Researcher: The target is a DUF306 domain-containing protein from Solitalea, possibly just one domain of it. The site mixes greasy side chains with charged ones and exposed backbone, so a binder has to cover nonpolar surface without stranding polar groups. Our binder is a nanobody, numbered sequentially rather than by an antibody scheme.

Target: MKSKILFTAFLISIVWSGCNTVKTSGLITPENISALVGHRWNLSQLISNGNVIDIGKENIPFMEFTKENKVSGSLGCNNITGGYKFEEGKLKLSPMATTQKICPDMKVEDAFSKALGETTDFKMNEGKLQLFKGKDLLASFSK

Starting nanobody: EVQLVESGGGLVQAGGSLRLSCVASGIDFSSSKMAWYRQPPGNERDWVATINYIVLGYADSVKGRFTVSRDNAKNTLYLQMNSLEPEDTATYYCWDADNDIWGQGTLVTVSS

This is the structural model for those sequences.
Amino acid sequence: MKSKILFTAFLISIVWSGCNTVKTSGLITPENISALVGHRWNLSQLISNGNVIDIGKENIPFMEFTKENKVSGSLGCNNITGGYKFEEGKLKLSPMATTQKICPDMKVEDAFSKALGETTDFKMNEGKLQLFKGKDLLASFSK
Amino acid sequence: EVQLVESGGGLVQAGGSLRLSCVASGIDFSSSKMAWYRQPPGNERDWVATINYIVLGYADSVKGRFTVSRDNAKNTLYLQMNSLEPEDTATYYCWDADNDIWGQGTLVTVSS
């Protein structure tokens, strides 16, 4: 059914209804997983106990997600592999296998491991992958 | 103040299984990076497995046979050892990496 004046008014209402859609606040879900997979997510911010951790400029930690529910990456010193799943609509990481290299500075790796273990919510905001414990940002990643 | 106490060692035939326990006290166990090491007779202490939150590591010689886990409610670290071989004979130690504290060890003897 097409009415020029009524559809113009209802197009405004459709725009108004689009503005009223419930936003997930960037939560990563099965419906938007395509934005996550197939990219290298480089760690750009890491927060531990309210303090910004200096990541340095070499051996930047990263994560990669696949369509086959696999996760791989680097903690800085050691590489990790594992899986992910959705539990009650939320992304959850399985326990991650690591290599066991010895590096002079393990502080970034240990802080990132803590962030992975404490994460309750994975979000995508403005093209960044972000890890949260409740409302508290733990880590941000850039492509 | 921090104490780690291993148990569950003993004599087992090759192909058998054992589960080691390490009970921790005096630490925030859930946040601690913990590991298992072993010292074969007449040799140096070798890394076996590490647990750091959800990140797990295993020595190549034990992958697929050993599993590290923790029960935070019991402040207990576990090492499940399957398909044991005579070469697994050693004293097994748990280690708290954050406090650099070792347990007393528990002897595992695997007979052929």

Modeller: All the structures and binding effects here are computed, not measured. In the starting model, the binder's CDR2 lies across the site. Its Ile54 and Leu56 hydrogen-bond to the target's backbone, while Tyr53 and Val55 rest against neighbouring side chains.

Researcher: Is binding predicted to be tighter or looser after Lys33→Pro, in CDR1?

Modeller: Far looser. The binder's Lys33 forms a salt bridge with the target's Asp110, and with proline no reliable complex emerges. Proline removes the charge and constrains the backbone, and either could be responsible. The starting sequence remains the working design.

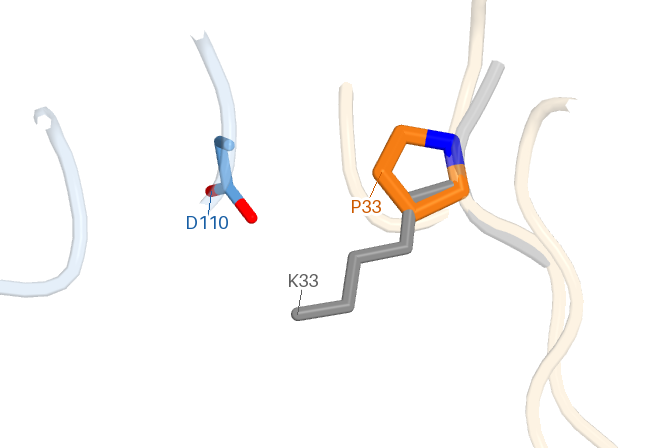
Lys33→Pro laid onto the earlier pose near the target's Asp110, with the old side chain gray, the new one orange and target residues blue. Only one of the repeated predictions is pictured each time, with dashes for its possible hydrogen bonds; the text goes by what most predictions agree on, which may be fewer bonds.

Researcher: Does Asn52→Phe, in CDR2, leave binding intact?

Modeller: Yes, and it improves predicted binding. Asparagine hydrogen-bonds to the target's Asp110, whereas the ring lies against both Asp110 and Ser113. Covering more of that helix probably outweighs the lost bond. Phe52 joins the working design.

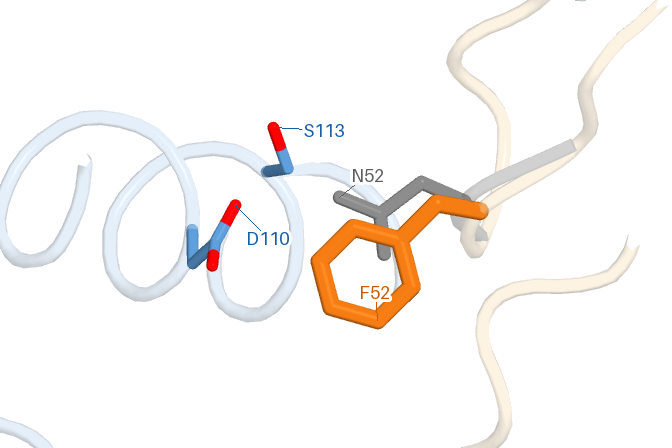
Asn52→Phe beside the target's Asp110 and Ser113.

Researcher: Sort Val55→Leu, also in CDR2: stronger binder, weaker binder, or no change?

Modeller: No real change is predicted. Valine touches the target's Leu75, Thr98 and Ser113, and leucine additionally reaches Met96. There seems to be room for a larger aliphatic side chain, but little reward. Val55 stays.

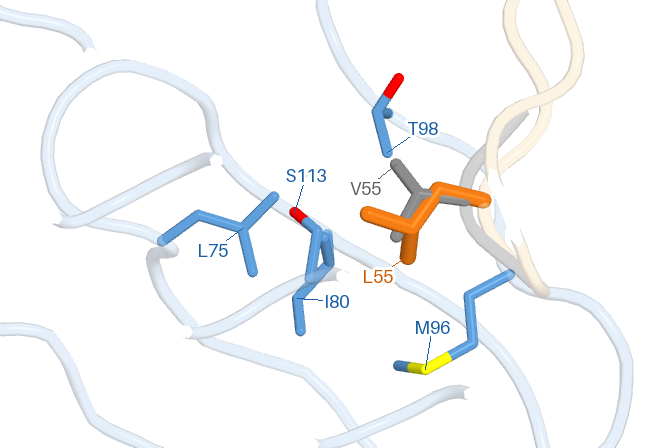
Val55→Leu among the target's Leu75, Ile80, Met96, Thr98 and Ser113.

Researcher: Tighter or looser after Ser32→Ala, in CDR1?

Modeller: Neither, really, in the prediction. Neither residue makes lasting contact with the target, so the hydroxyl appears to matter little. Ser32 stays.

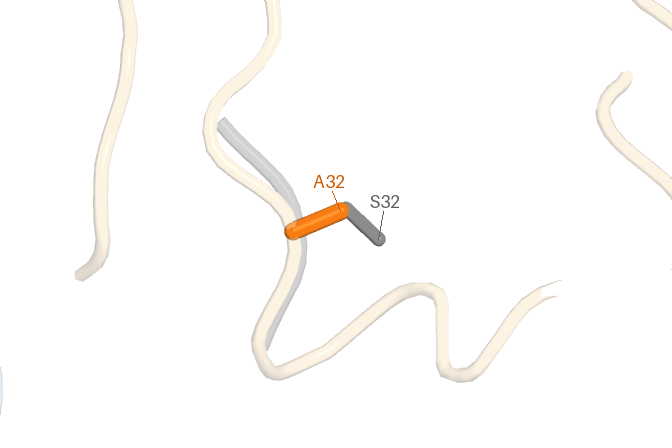
Ser32→Ala, with no target residue close enough to draw.

Researcher: Does binding survive Tyr53→Leu/Ile54→Val, in CDR2?

Modeller: No, predicted binding suffers badly. Tyr53 covers the target's Ser113, Lys114 and Gly117, while Ile54 nestles among Leu93, Met96, Leu116 and Gly117. With both shortened, the variant has no dependable placement. Lost packing is a plausible cause, though the blame can't be divided between the edits. Neither is kept.

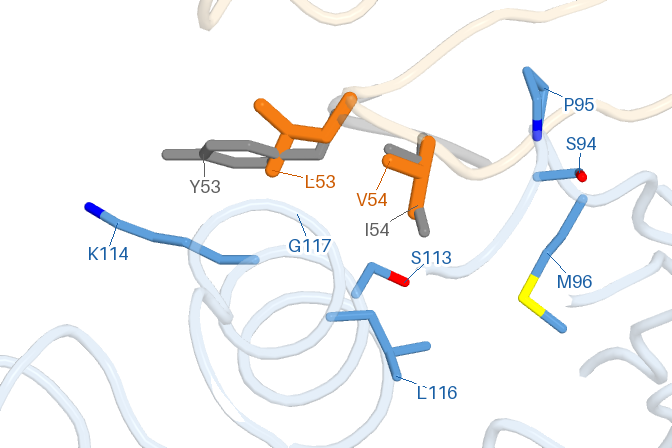
Tyr53→Leu/Ile54→Val near the target's Met96, Ser113, Lys114, Leu116 and Gly117.

Researcher: Which bin for Asp100→Lys, in the binder's CDR3: stronger, weaker or unchanged?

Modeller: Stronger, by prediction. Neither side chain steadily touches the target, so contacts don't explain it. Reversing the charge might alter the loop's shape or its longer-range electrostatics. Lys100 enters the working design.

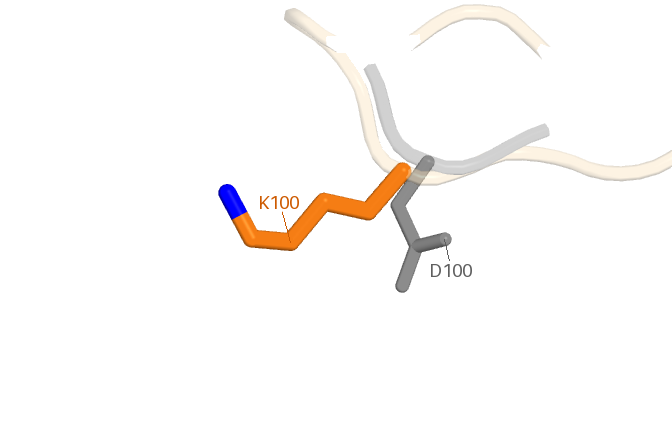
The binder's Asp100→Lys, with no target residue in drawing range.

Researcher: Tighter or looser with Ile54→Phe/Val55→Thr, back in CDR2?

Modeller: Much looser, as modelled. The fit of Ile54 against the target's Leu93 and Met96, and of Val55 against Leu75, gives way to an uncertain pose. The ring may be too bulky, or threonine's hydroxyl may be unwelcome on nonpolar surface. The pair doesn't separate these possibilities, and both edits are dropped.

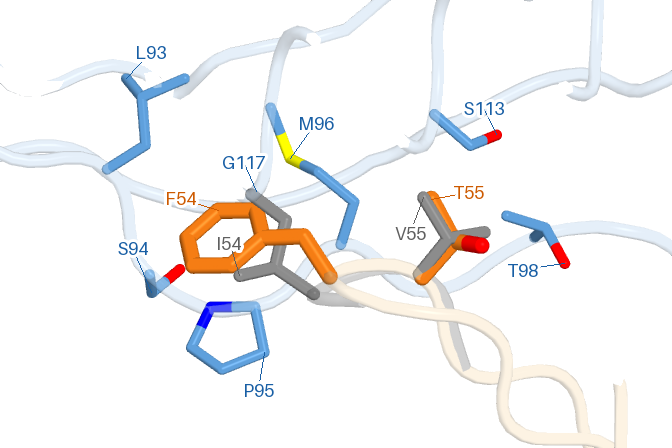
Ile54→Phe/Val55→Thr near the target's Leu93, Met96, Thr98, Ser113 and Gly117.

Researcher: Does Ser31→Gly, in CDR1, leave binding intact?

Modeller: Yes, predicted binding is essentially untouched. This position has no stable contact with the target before or after, and any added flexibility seems harmless. Ser31 stays.

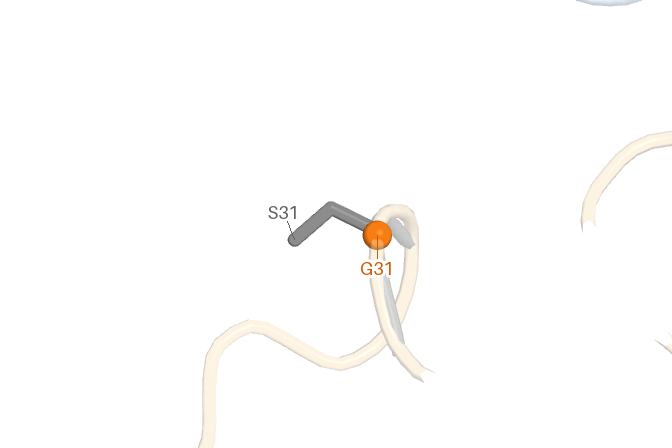
Ser31→Gly, with no target residue near enough to show.

Researcher: Stronger, weaker or no change for Gly57→Thr, in CDR2?

Modeller: No appreciable change is expected. Glycine only grazes the target's Thr98, whereas threonine hydrogen-bonds to it and leans on Gln100. The binder's Asp60 and the backbone of Tyr58 also gain hydrogen bonds to Gln100. Such bonds may merely replace those made with water, which would explain the flat result. Gly57 stays.

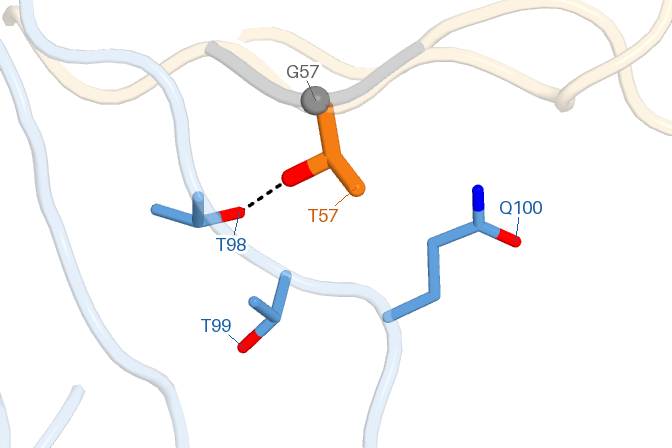
Gly57→Thr beside the target's Thr98, Thr99 and Gln100.

Researcher: Tighter or looser after Ala97→Ile/Asp98→Phe, in the binder's CDR3?

Modeller: Far tighter, the prediction says. Neither original residue holds onto the target, nor does Ile97, but Phe98 settles against the target's Asp110. Meanwhile the binder's Tyr53 loses touch with Ser113. Trading an acid for a ring near Asp110 could add packing and ease repulsion, though Ile97 might also help by shaping the loop. The credit belongs to the pair, and both join the working design.

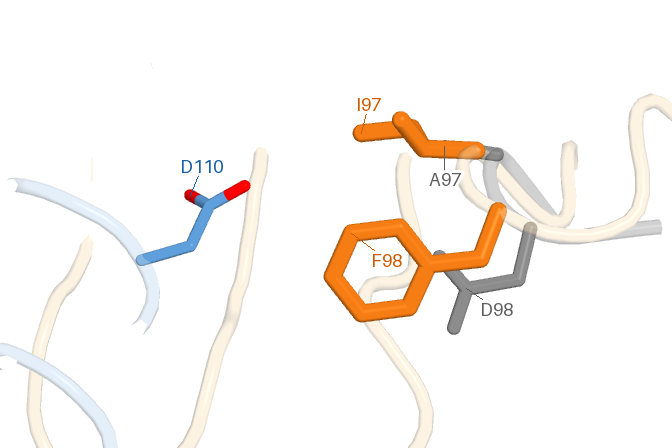
Ala97→Ile/Asp98→Phe near the target's Asp110.

Researcher: Does Tyr53→Asp, in CDR2, preserve binding?

Modeller: No, it severely impairs predicted binding. Tyrosine spans the target's Lys114 and Gly117, while aspartate keeps only Gly117 and forms no salt bridge with the lysine. The binder's Phe52 picks up Lys114, but Val55 loses Leu75. A short acid probably can't replace the ring's broad surface, and the target's nearby Glu118 may repel it. Tyr53 stays.

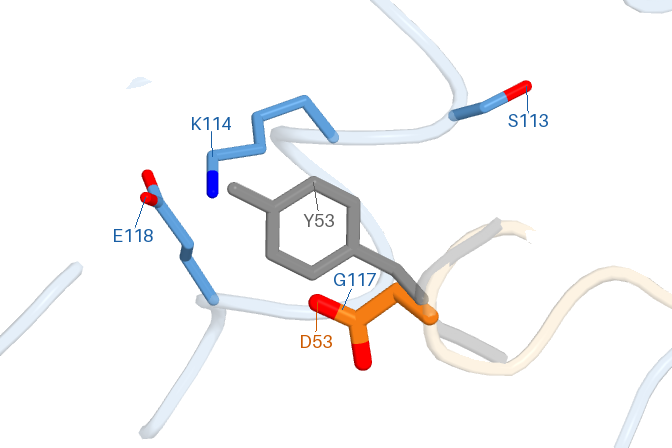
Tyr53→Asp beside the target's Ser113, Lys114, Gly117 and Glu118.

Researcher: Where does Val55→Glu/Leu56→Met, in the same loop, fall: stronger, weaker or unchanged?

Modeller: A much weaker binder is predicted. Glu55 keeps valine's neighbours and hydrogen-bonds to the target's Ser113, but brings negative charge close to Glu109. Met56 retains leucine's contact with Pro95 and the backbone pairing, though a further hydrogen bond to Thr98 disappears. The binder's Ile54 also slips off Gly117. Repulsion and a partly buried carboxylate are plausible causes, but methionine can't be cleared. Neither edit is kept.

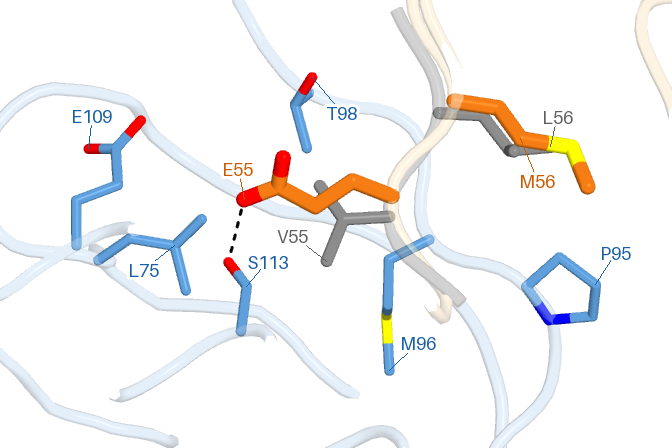
Val55→Glu/Leu56→Met among the target's Leu75, Pro95, Met96, Thr98, Glu109 and Ser113.

Researcher: Tighter or looser after Gly57→Lys/Ala59→Ser, further along CDR2?

Modeller: Looser, in the model. Where glycine skims the target's Thr98, lysine makes a salt bridge with Glu109. Position 59 just brushes Gln100 either way. The binder's Tyr53 regains Ser113 and Asp60 bonds to Gln100, but Phe98 comes away from Asp110. That loss may outweigh an exposed salt bridge, though which edit causes it is unclear. The working design stands.

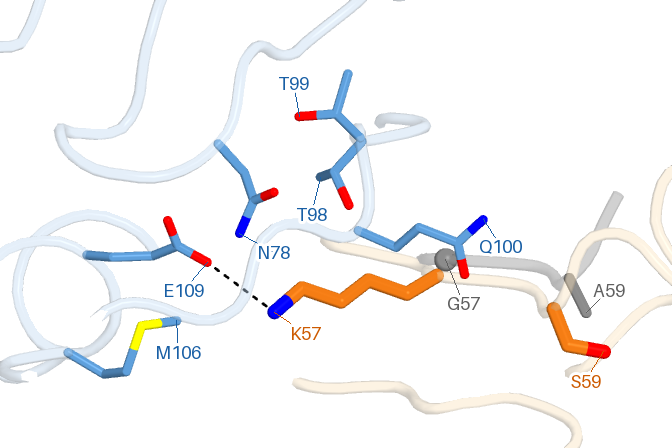
Gly57→Lys/Ala59→Ser near the target's Thr98, Gln100, Met106 and Glu109.

Researcher: Is binding intact after Leu56→Phe, in CDR2?

Modeller: Yes, it is predicted to be about the same. The ring keeps leucine's contact with the target's Pro95 and extends over Met96 and Ala97, with the backbone hydrogen bonds preserved. Leucine apparently supplies enough cover already, so it stays.

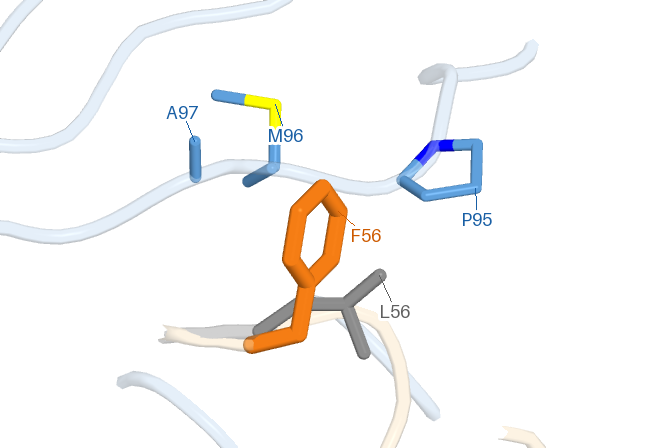
Leu56→Phe against the target's Pro95, Met96 and Ala97.

Researcher: And Leu56→Gly: stronger, weaker or no change?

Modeller: Weaker, as computed. The backbone still pairs with the target's Met96 and Thr98, but the packing on Pro95 and the extra bond to Thr98 vanish. The binder's Val55 also loses Leu75. Taken with phenylalanine, this suggests that a sizeable nonpolar side chain steadies the segment, with some latitude in shape. Leu56 stays.

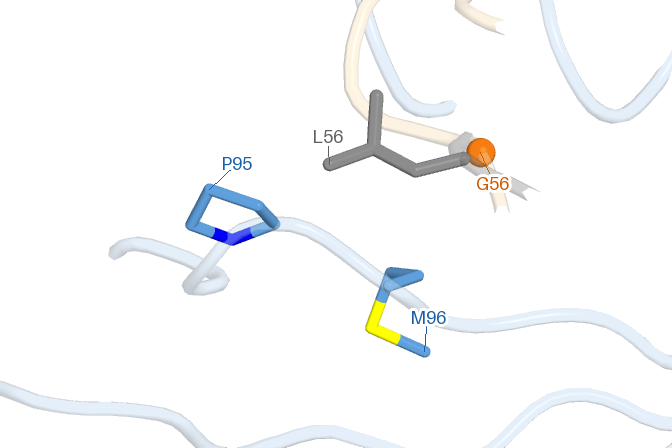
Leu56→Gly beside the target's Pro95 and Met96.

Researcher: Tighter or looser after Val55→Pro, next door?

Modeller: Far looser, by prediction. Valine sits against the target's Leu75, Thr98 and Ser113, but the proline variant finds no convincing fit. Since leucine is tolerated, valine's exact shape seems dispensable. Proline more likely distorts the backbone between the binder's Ile54 and Leu56, which both pair with the target's strand. Val55 stays.

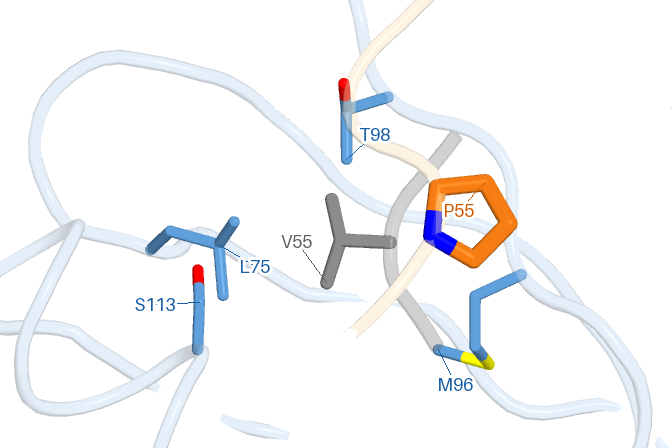
Val55→Pro near the target's Leu75, Met96, Thr98 and Ser113.

Researcher: Which design comes out best overall?

Modeller: The one carrying Asn52→Phe/Ala97→Ile/Asp98→Phe/Asp100→Lys. Its predicted binding is far better than the starting design's, and its interface is modelled with confidence.

Final nanobody: EVQLVESGGGLVQAGGSLRLSCVASGIDFSSSKMAWYRQPPGNERDWVATIFYIVLGYADSVKGRFTVSRDNAKNTLYLQMNSLEPEDTATYYCWDIFNKIWGQGTLVTVSS

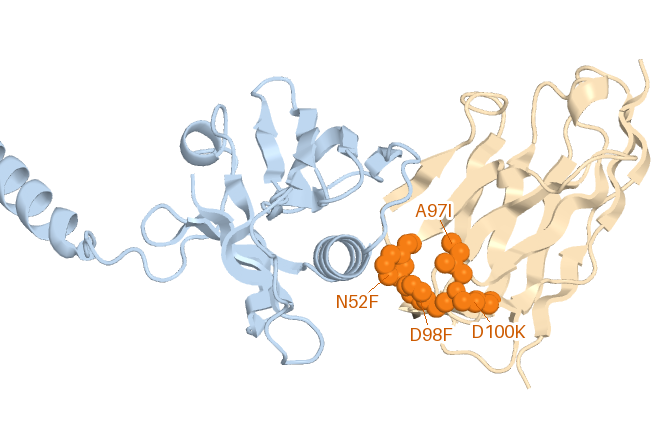
The whole final complex, with the target pale blue, the binder pale orange and side chains that differ from the start as orange spheres.

Researcher: So what does this target want from a binder?

Modeller: The predictions favor a CDR2 whose backbone pairs with the target's Met96 and Thr98, supported by nonpolar side chains. On the binder, that means an aromatic ring at 53 over the target's Lys114 and Gly117, valine or leucine at 55, and leucine or phenylalanine at 56 against Pro95. Isoleucine is the safest choice at 54, although its replacements come only in pairs.

Around the target's Asp110, they favor the binder's Lys33 for the salt bridge and Phe52 for packing, plus Phe98 together with Ile97. The binder's Lys100 helps without an evident contact, and its framework Trp47 rests on the target's Gln100.

They disfavor proline at binder positions 33 and 55, aspartate at 53, glycine at 56 and, less certainly, an acid at 55. The small edits at 31 and 32 make little difference, and new polar contacts around 57 bring no predicted gain.